# Stepwise replacements in a minibinder against a DUF1566 domain-containing protein

Target sequence, from a DUF1566 domain-containing protein of Bdellovibrionota: MRYLYLIPFFFISTAFAKPCGLQGTVEDRIKDCNQSKGNFVLVSATDKGVEFYQDTKTKLIWGSRIPTDFNHYGSQKACDDEVSGYEVLGSLKWRLPSIREYETAAANGMKEALPNMNHWFWSSTPVKTRRKYRRRAVPASVYLWDGSEQKTDVGDLKDGASVRCVAKDS

Starting sequence of the 64-residue minibinder: MRPRHTAAVEVDGKTYTGEFFIHEPGSLSYSVTRINGVPSYDISDELVEKIFDELDPVVEELNR

Predicted starting complex, target first:
Amino acid sequence: MRYLYLIPFFFISTAFAKPCGLQGTVEDRIKDCNQSKGNFVLVSATDKGVEFYQDTKTKLIWGSRIPTDFNHYGSQKACDDEVSGYEVLGSLKWRLPSIREYETAAANGMKEALPNMNHWFWSSTPVKTRRKYRRRAVPASVYLWDGSEQKTDVGDLKDGASVRCVAKDS
Amino acid sequence: MRPRHTAAVEVDGKTYTGEFFIHEPGSLSYSVTRINGVPSYDISDELVEKIFDELDPVVEELNR
Repeated sequence: MRYLYLIPFFFISTAFAKPCGLQGTVEDRIKDCNQSKGNFVLVSATDKGVEFYQDTKTKLIWGSRIPTDFNHYGSQKACDDEVSGYEVLGSLKWRLPSIREYETAAANGMKEALPNMNHWFWSSTPVKTRRKYRRRAVPASVYLWDGSEQKTDVGDLKDGASVRCVAKDS
Repeated sequence: MRPRHTAAVEVDGKTYTGEFFIHEPGSLSYSVTRINGVPSYDISDELVEKIFDELDPVVEELNR
């Protein structure tokens, strides 16, 4: 009579956060979520998988990638109004991050903490431009964040890239 | 992709190495992306203008 060996399989759950931080102050939401990834703490996670993290070193709150691409002109307004998918934190004043904010967050471990970082991201930071002897020039190029390589690059006015917004609690 | 250039210039006794690109061949319009190896966004408008004044002849020479 042969024994059958049962080998237990452990299912490793995906890293998706369950819904949390759906109401209250930022502090209340952080306590409710009770989850961190390095220097980043989860502020809110929706039932649609939209996640918001605070960089604990800067207190800057980072939103999810908006699920469409923007050209340069569209990116400069993408965070100014109701931001699609950000309704759970819609009372915050969202804006486009500066390139320095991307660099600082990257140094604080943003790529390992935030989802969907393998994209190019628009910033609000213009490149310094000399327009000698020109009447009127097109808007200056801006810096882009290369989320895949974690480095600063420069955008063309017609390029498409991603947006994610930032806010402070106050 | 536009070619990237570098040049060192002197402003008020200090050396600044600028990384820049010319907007189109033969143009005197250009953008400085880095100063001394870091993105140029922190440079004051006053200092940037002086760096541009020193870079202008470099850009002119590159266009010859």

The site consists mostly of target loops. A basic stretch from Lys128 to Lys132 pairs backbone to backbone with strand 3 of the binder and forms salt bridges with acidic residues on binder helix 1. Nearby, target Tyr143, Thr152 and Val154 offer a packing surface, bordered by Asp153 and Asp156, while a target helix presents Ile99, Arg100 and Glu103 to the binder loop that follows strand 3.

All structures and changes in binding described here are computed, not measured. Each step makes one replacement in the parent, meaning the best binder design up to that point.

Step 1. Our model estimates that Tyr41→Gln diminishes binding. In the loop after strand 3, binder Tyr41 rests against target Ile99, Arg100, Thr125 and Tyr143 and forms a hydrogen bond with Glu103. Glutamine retains only the contacts with Thr125 and Tyr143. A smaller, flexible amide probably cannot cover the surface that the aromatic ring spans between the target's helix and loops. The parent keeps Tyr41.

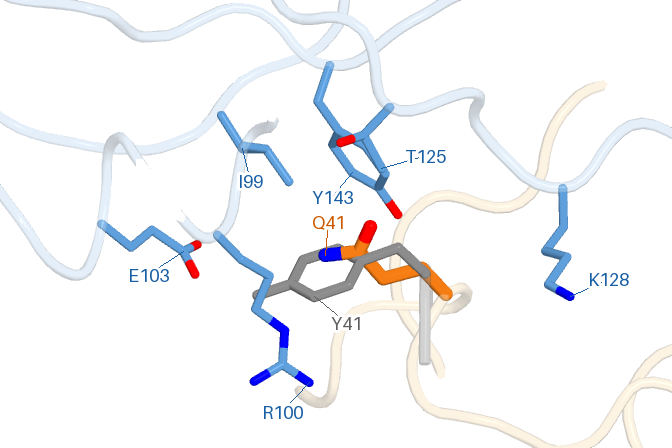
Tyr41→Gln, with the old side chain in gray, the new one in orange, and target Ile99, Arg100, Glu103, Thr125, Lys128 and Tyr143 in blue. Dashes in these pictures mark polar contacts in a single prediction; the text counts only contacts that most of the models share.

Step 2. Arg4→Ala is a probable wash for predicted binding. Binder Arg4, in the N-terminal loop, only grazes target Asp153 and Val154 in this parent, and alanine makes no lasting contact. Elsewhere, binder Glu60 gains a salt bridge to target Lys132, while the backbone of binder Ser40 loses its hydrogen bond to target Tyr143. Little seems to be given up at position 4, and the other changes may offset each other. Arg4 stays.

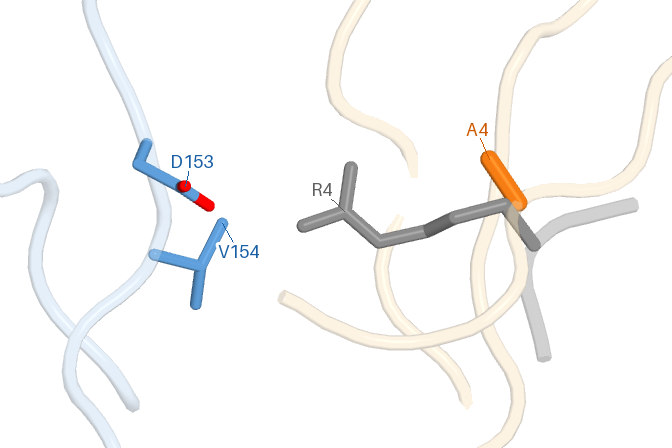
Arg4→Ala beside target Asp153 and Val154.

Step 3. Predicted affinity for the Tyr30→Ala variant goes down. On binder strand 3, either residue pairs its backbone with that of target Arg130, but only tyrosine also lies against the arginine. The salt bridge from binder Arg2 to target Asp156 and the backbone bond from binder Ser40 to target Tyr143 disappear too, although the backbones of binder Ile43 and Glu49 gain bonds to target Lys128 and Arg130, respectively. Aromatic rings are good partners for arginine, so the missing ring is a likely cause. The parent is unchanged.

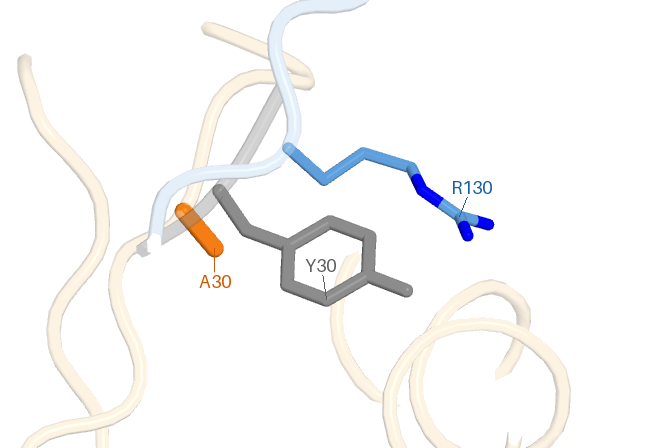
Tyr30→Ala next to target Arg130.

Step 4. Given Ser31→Asn, the variant is expected to equal the parent in binding. At this strand 3 position, asparagine preserves the serine's hydrogen bond to target Thr129 and adds contact with target Val127. Binder Ser29 also gains a bond to the backbone of target Lys132. Either small polar side chain appears to serve, and the added contacts bring no evident benefit. The replacement is not adopted.

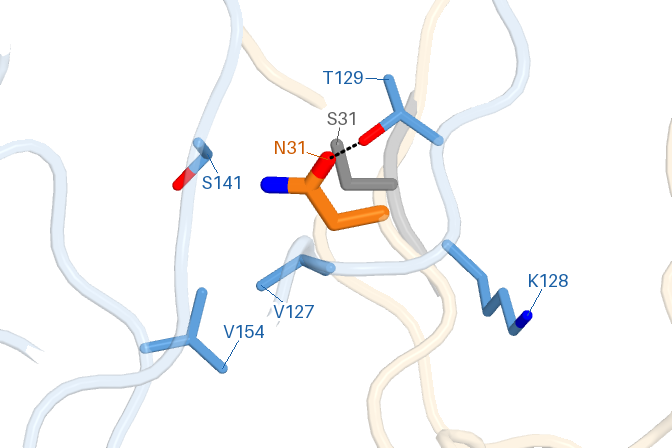
Ser31→Asn with target Val127, Lys128, Thr129, Ser141 and Val154.

Step 5. The replacement under evaluation is Thr33→Ile, and the result is a tighter predicted binder than the parent. Both residues, on binder strand 3, form a backbone hydrogen bond to target Tyr143 and sit against target Val154, so the contacts alone do not explain the gain. Plausibly, a larger, wholly nonpolar side chain suits the valine better than one bearing a hydroxyl. The Ile33 variant becomes the parent.

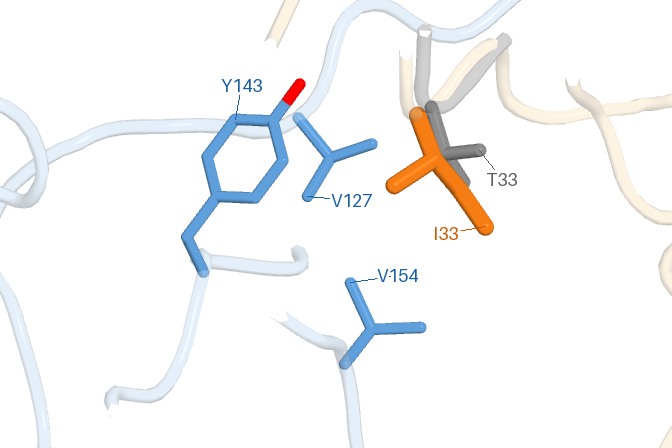
Thr33→Ile among target Val127, Tyr143 and Val154.

Step 6. Our model estimates that Ser40→Trp weakens binding. In the parent, this binder loop serine touches target Lys128 and bonds to target Tyr143 through both its backbone and its hydroxyl. Tryptophan still touches Lys128 but loses both hydrogen bonds, and binder Val48 loses contact with the same lysine. The bulky indole probably disturbs a close fit that a small polar residue allows. Ser40 is retained.

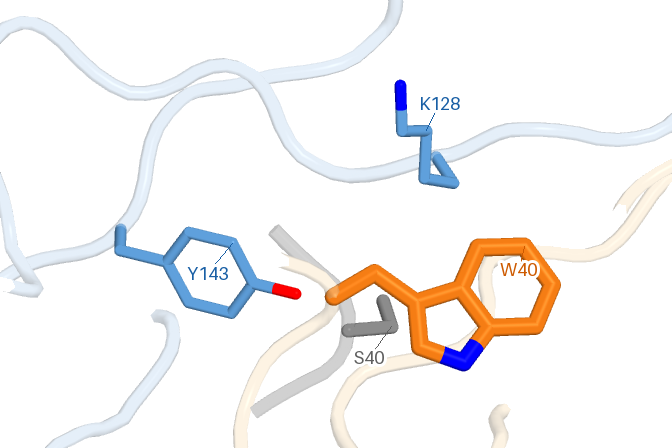
Ser40→Trp with target Lys128 and Tyr143.

Step 7. Phe52→Tyr is a probable impairment of modelled binding. From binder helix 1, phenylalanine lies across target Lys128, Thr129 and Arg130. Tyrosine adds hydrogen bonds to the backbones of Lys128 and Arg130 but gives up the packing against Lys128. One interpretation is that the new bonds do not repay the cost of stripping water from the hydroxyl and fitting it against the target loop. The parent keeps Phe52.

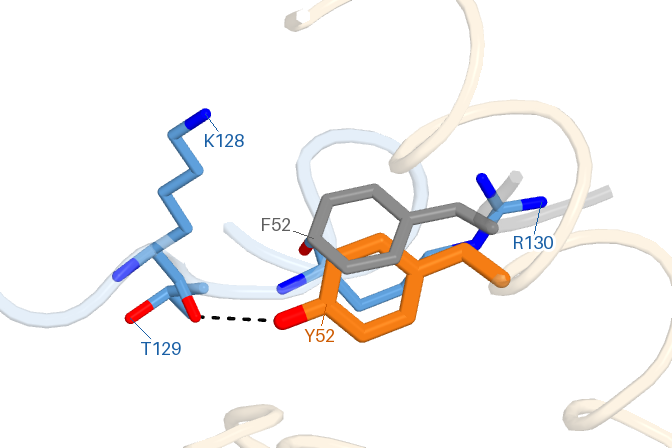
Phe52→Tyr alongside target Lys128, Thr129 and Arg130.

Step 8. Predicted affinity for the Ser31→Asp variant stays about the same. In the current parent, binder Ser31 already touches target Val127 and bonds to target Thr129. Aspartate does both and adds a hydrogen bond to target Ser141, while binder Ser29 gains one to the backbone of target Lys132. As with asparagine, the extra polar bonds may simply replace bonds to water. Ser31 remains.

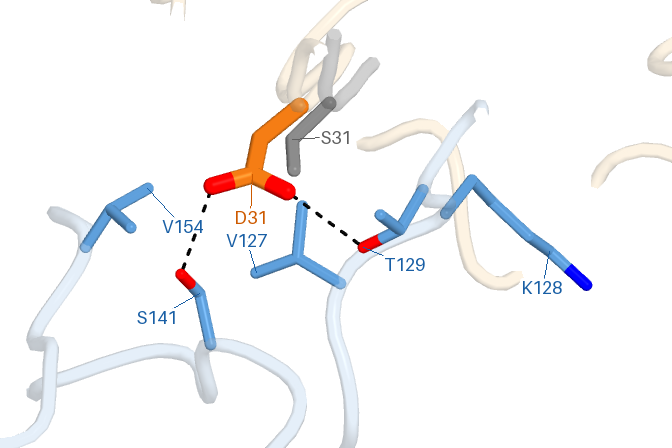
Ser31→Asp with target Val127, Lys128, Thr129, Ser141 and Val154.

Step 9. Given Leu28→Glu, the variant is expected to surpass the parent in binding. Leucine, in the binder loop before strand 3, contacts target Lys132 and Tyr133, whereas glutamate contacts only Lys132. No new salt bridge appears, so direct contacts do not account for the result. A negative charge may be favored near the target's Arg130, Arg131 and Lys132, since electrostatic attraction acts beyond contact distance. Glu28 is carried forward with Ile33.

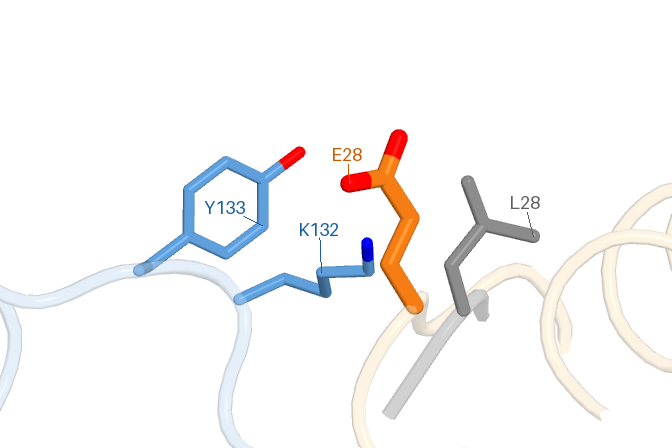
Leu28→Glu near target Lys132 and Tyr133.

Step 10. With Arg4→Lys under evaluation, the model gives a looser binder than the parent. Binder Arg4 is now more engaged than in step 2, forming a salt bridge with target Asp153 and a hydrogen bond to the backbone of target Val154. Lysine keeps only the salt bridge, and binder Tyr41 loses its packing against target Glu103. The branched guanidinium group can probably serve both partners where a single amine cannot. Alanine may have been tolerated earlier because that parent lacked these bonds. Arg4 is retained.

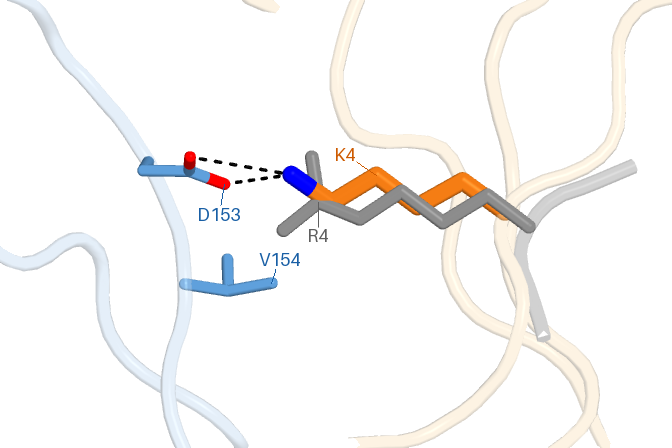
Arg4→Lys beside target Asp153 and Val154.

Step 11. Our model estimates that Pro39→Leu boosts binding. In this parent the binder loop proline touches only target Tyr143, while leucine reaches target Thr152 as well. Neighboring contacts also shift: the backbones of binder Ser40 and Ile43 gain hydrogen bonds to target Lys128, and binder Tyr41 leaves target Ile99 and Glu103 and meets Pro126. The gain may come from fuller nonpolar packing together with a loop that settles differently without the proline ring. Leu39 joins the parent.

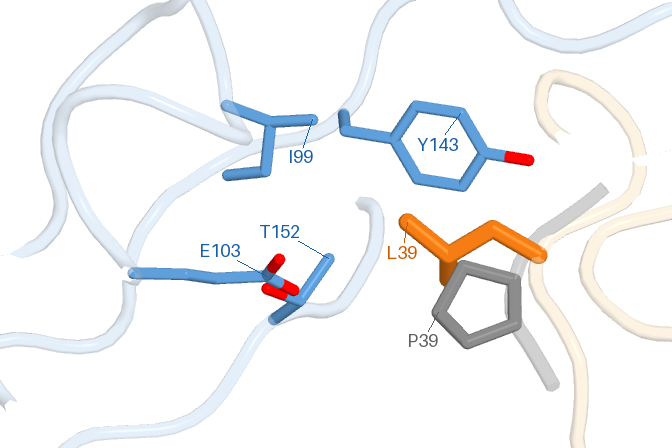
Pro39→Leu with target Ile99, Glu103, Tyr143 and Thr152.

Step 12. For Pro57→Lys, the prediction is a probable wash. Neither residue at this position in binder helix 1 makes a persistent contact with the target. Lysine generally suits a helix better than proline does, but any such advantage does not show in computed binding. The parent is unchanged.

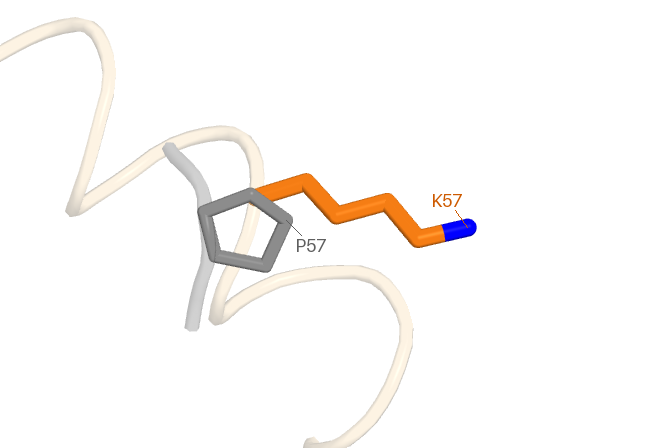
Pro57→Lys, with no target residue near enough to be drawn.

Step 13. Predicted affinity for the Leu39→Val variant falls. Valine still touches target Tyr143 and Thr152, and binder Tyr41 regains its contacts with target Ile99 and Glu103. However, binder Ser40 loses its hydrogen bonds with target Lys128, and binder His23 parts from target Val138. The shorter, β-branched side chain seems to undo part of the loop arrangement seen with leucine, which suggests that this arrangement is worth more than the recovered Tyr41 contacts. Leu39 stays.

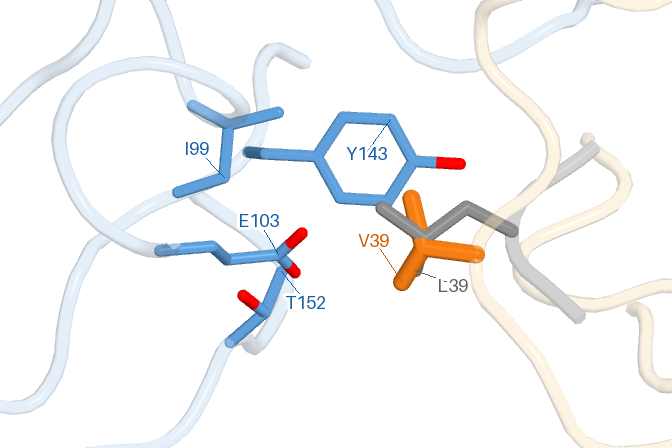
Leu39→Val with target Ile99, Glu103, Tyr143 and Thr152.

Step 14. Given Phe52→Leu, the variant is expected to roughly match the parent in binding. Leucine on helix 1 keeps the contact with target Arg130 but not those with Lys128 and Thr129. Binder His23 also loses contact with target Val138, and binder Arg2 comes near the like charge of target Lys158. The contacts do not explain why these changes cost so little. Together with step 7, the result suggests that nonpolar character matters more here than an aromatic ring. The replacement is not carried forward.

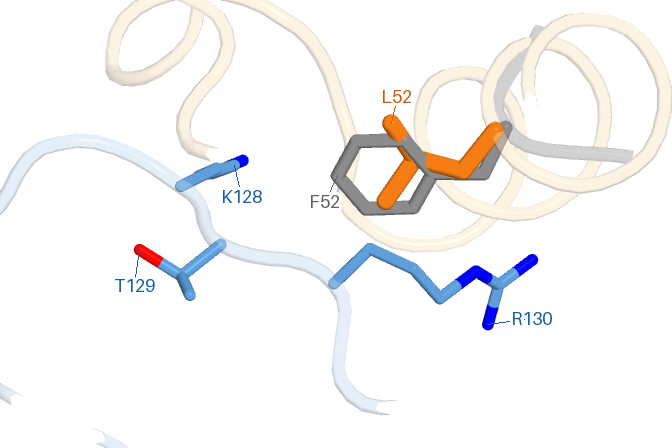
Phe52→Leu alongside target Lys128, Thr129 and Arg130.

Step 15. The replacement evaluated is Leu39→Phe, and the variant is predicted to bind more loosely than the parent. Phenylalanine meets target Tyr143 and Thr152 as leucine does, but binder Arg34 on strand 3 loses its hydrogen bond to the Thr152 backbone. The larger, rigid ring may crowd this part of the interface. Since proline and valine also trail leucine, the position appears to select for size and shape beyond simple hydrophobicity. The parent keeps Leu39.

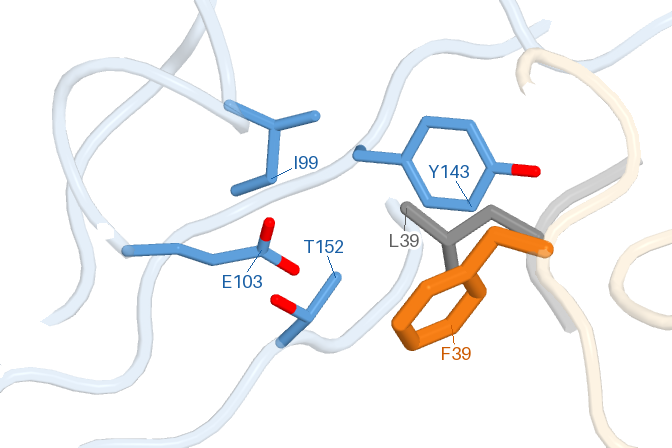
Leu39→Phe with target Ile99, Glu103, Tyr143 and Thr152.

Step 16. Our model estimates that Asp53→Asn leaves binding essentially unchanged. On binder helix 1, a salt bridge to target Arg130 becomes a hydrogen bond to the same residue. Binder Glu49 and Asp56 also pair with that arginine, which probably makes this one charge dispensable. Asp53 remains.

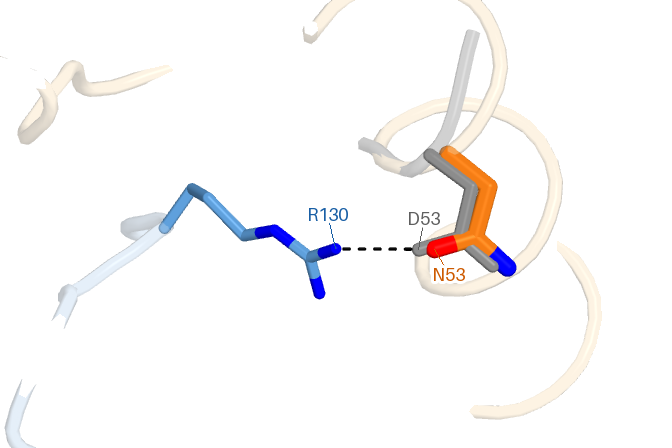
Asp53→Asn next to target Arg130.

Step 17. Arg2→Ser is a probable wash in computed binding. The arginine, in the binder's N-terminal loop, forms a salt bridge with target Asp156, whereas serine has no stable partner. Elsewhere, binder His23 gains contact with target Thr129. A salt bridge at a chain end may contribute little, or the new contact may compensate. The parent keeps Arg2.

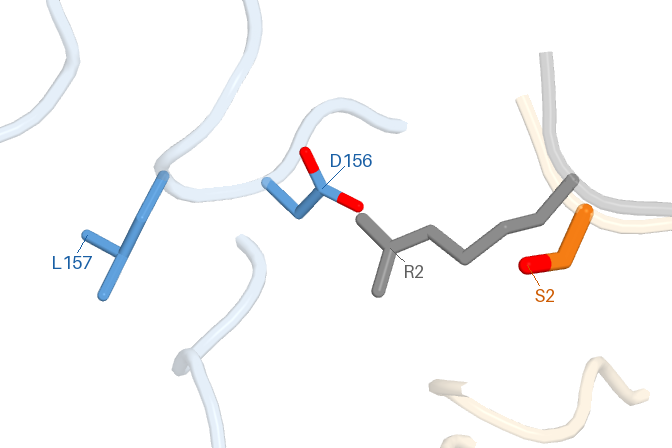
Arg2→Ser near target Asp156 and Leu157.

The best design overall is the Leu28→Glu/Thr33→Ile/Pro39→Leu variant. It is predicted to bind far better than the starting design, and its interface is modelled with confidence.

Final sequence: MRPRHTAAVEVDGKTYTGEFFIHEPGSESYSVIRINGVLSYDISDELVEKIFDELDPVVEELNR

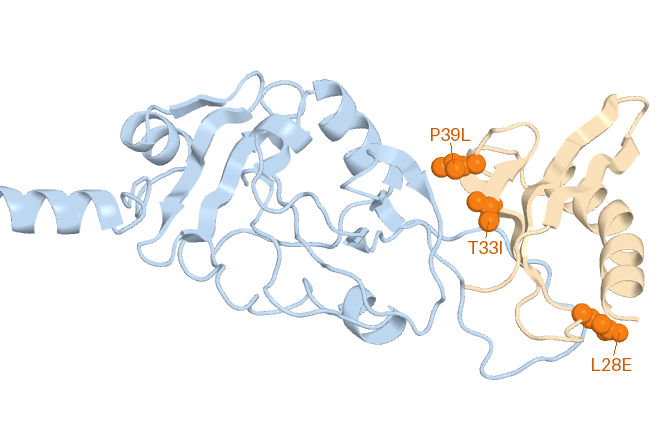
The whole final complex, with the target in pale blue, the binder in pale orange, and the side chains that differ from the start as orange spheres.

For this target, the predictions favor a binder whose strand 3 pairs with the basic loop through the backbones of positions 30 and 32, with tyrosine at 30 lying against target Arg130. They favor acidic residues around that loop, including glutamate at binder position 28, although the single charge at 53 can be spared. Against target Tyr143, Thr152 and Val154, they favor aliphatic side chains of suitable shape: isoleucine at binder position 33 and leucine at 39. The binder is also best served by a small hydrogen-bonding serine at 40, a broad tyrosine ring at 41, arginine over lysine at 4, and a nonpolar phenylalanine or leucine at 52. Binder position 31 accepts serine, asparagine or aspartate, and positions 2 and 57 tolerate the replacements tried.

The predictions argue against removing the ring at binder position 30 or 41, placing tryptophan at 40, using valine or phenylalanine in place of leucine at 39, and adding a hydroxyl to the ring at 52, even though it makes new hydrogen bonds.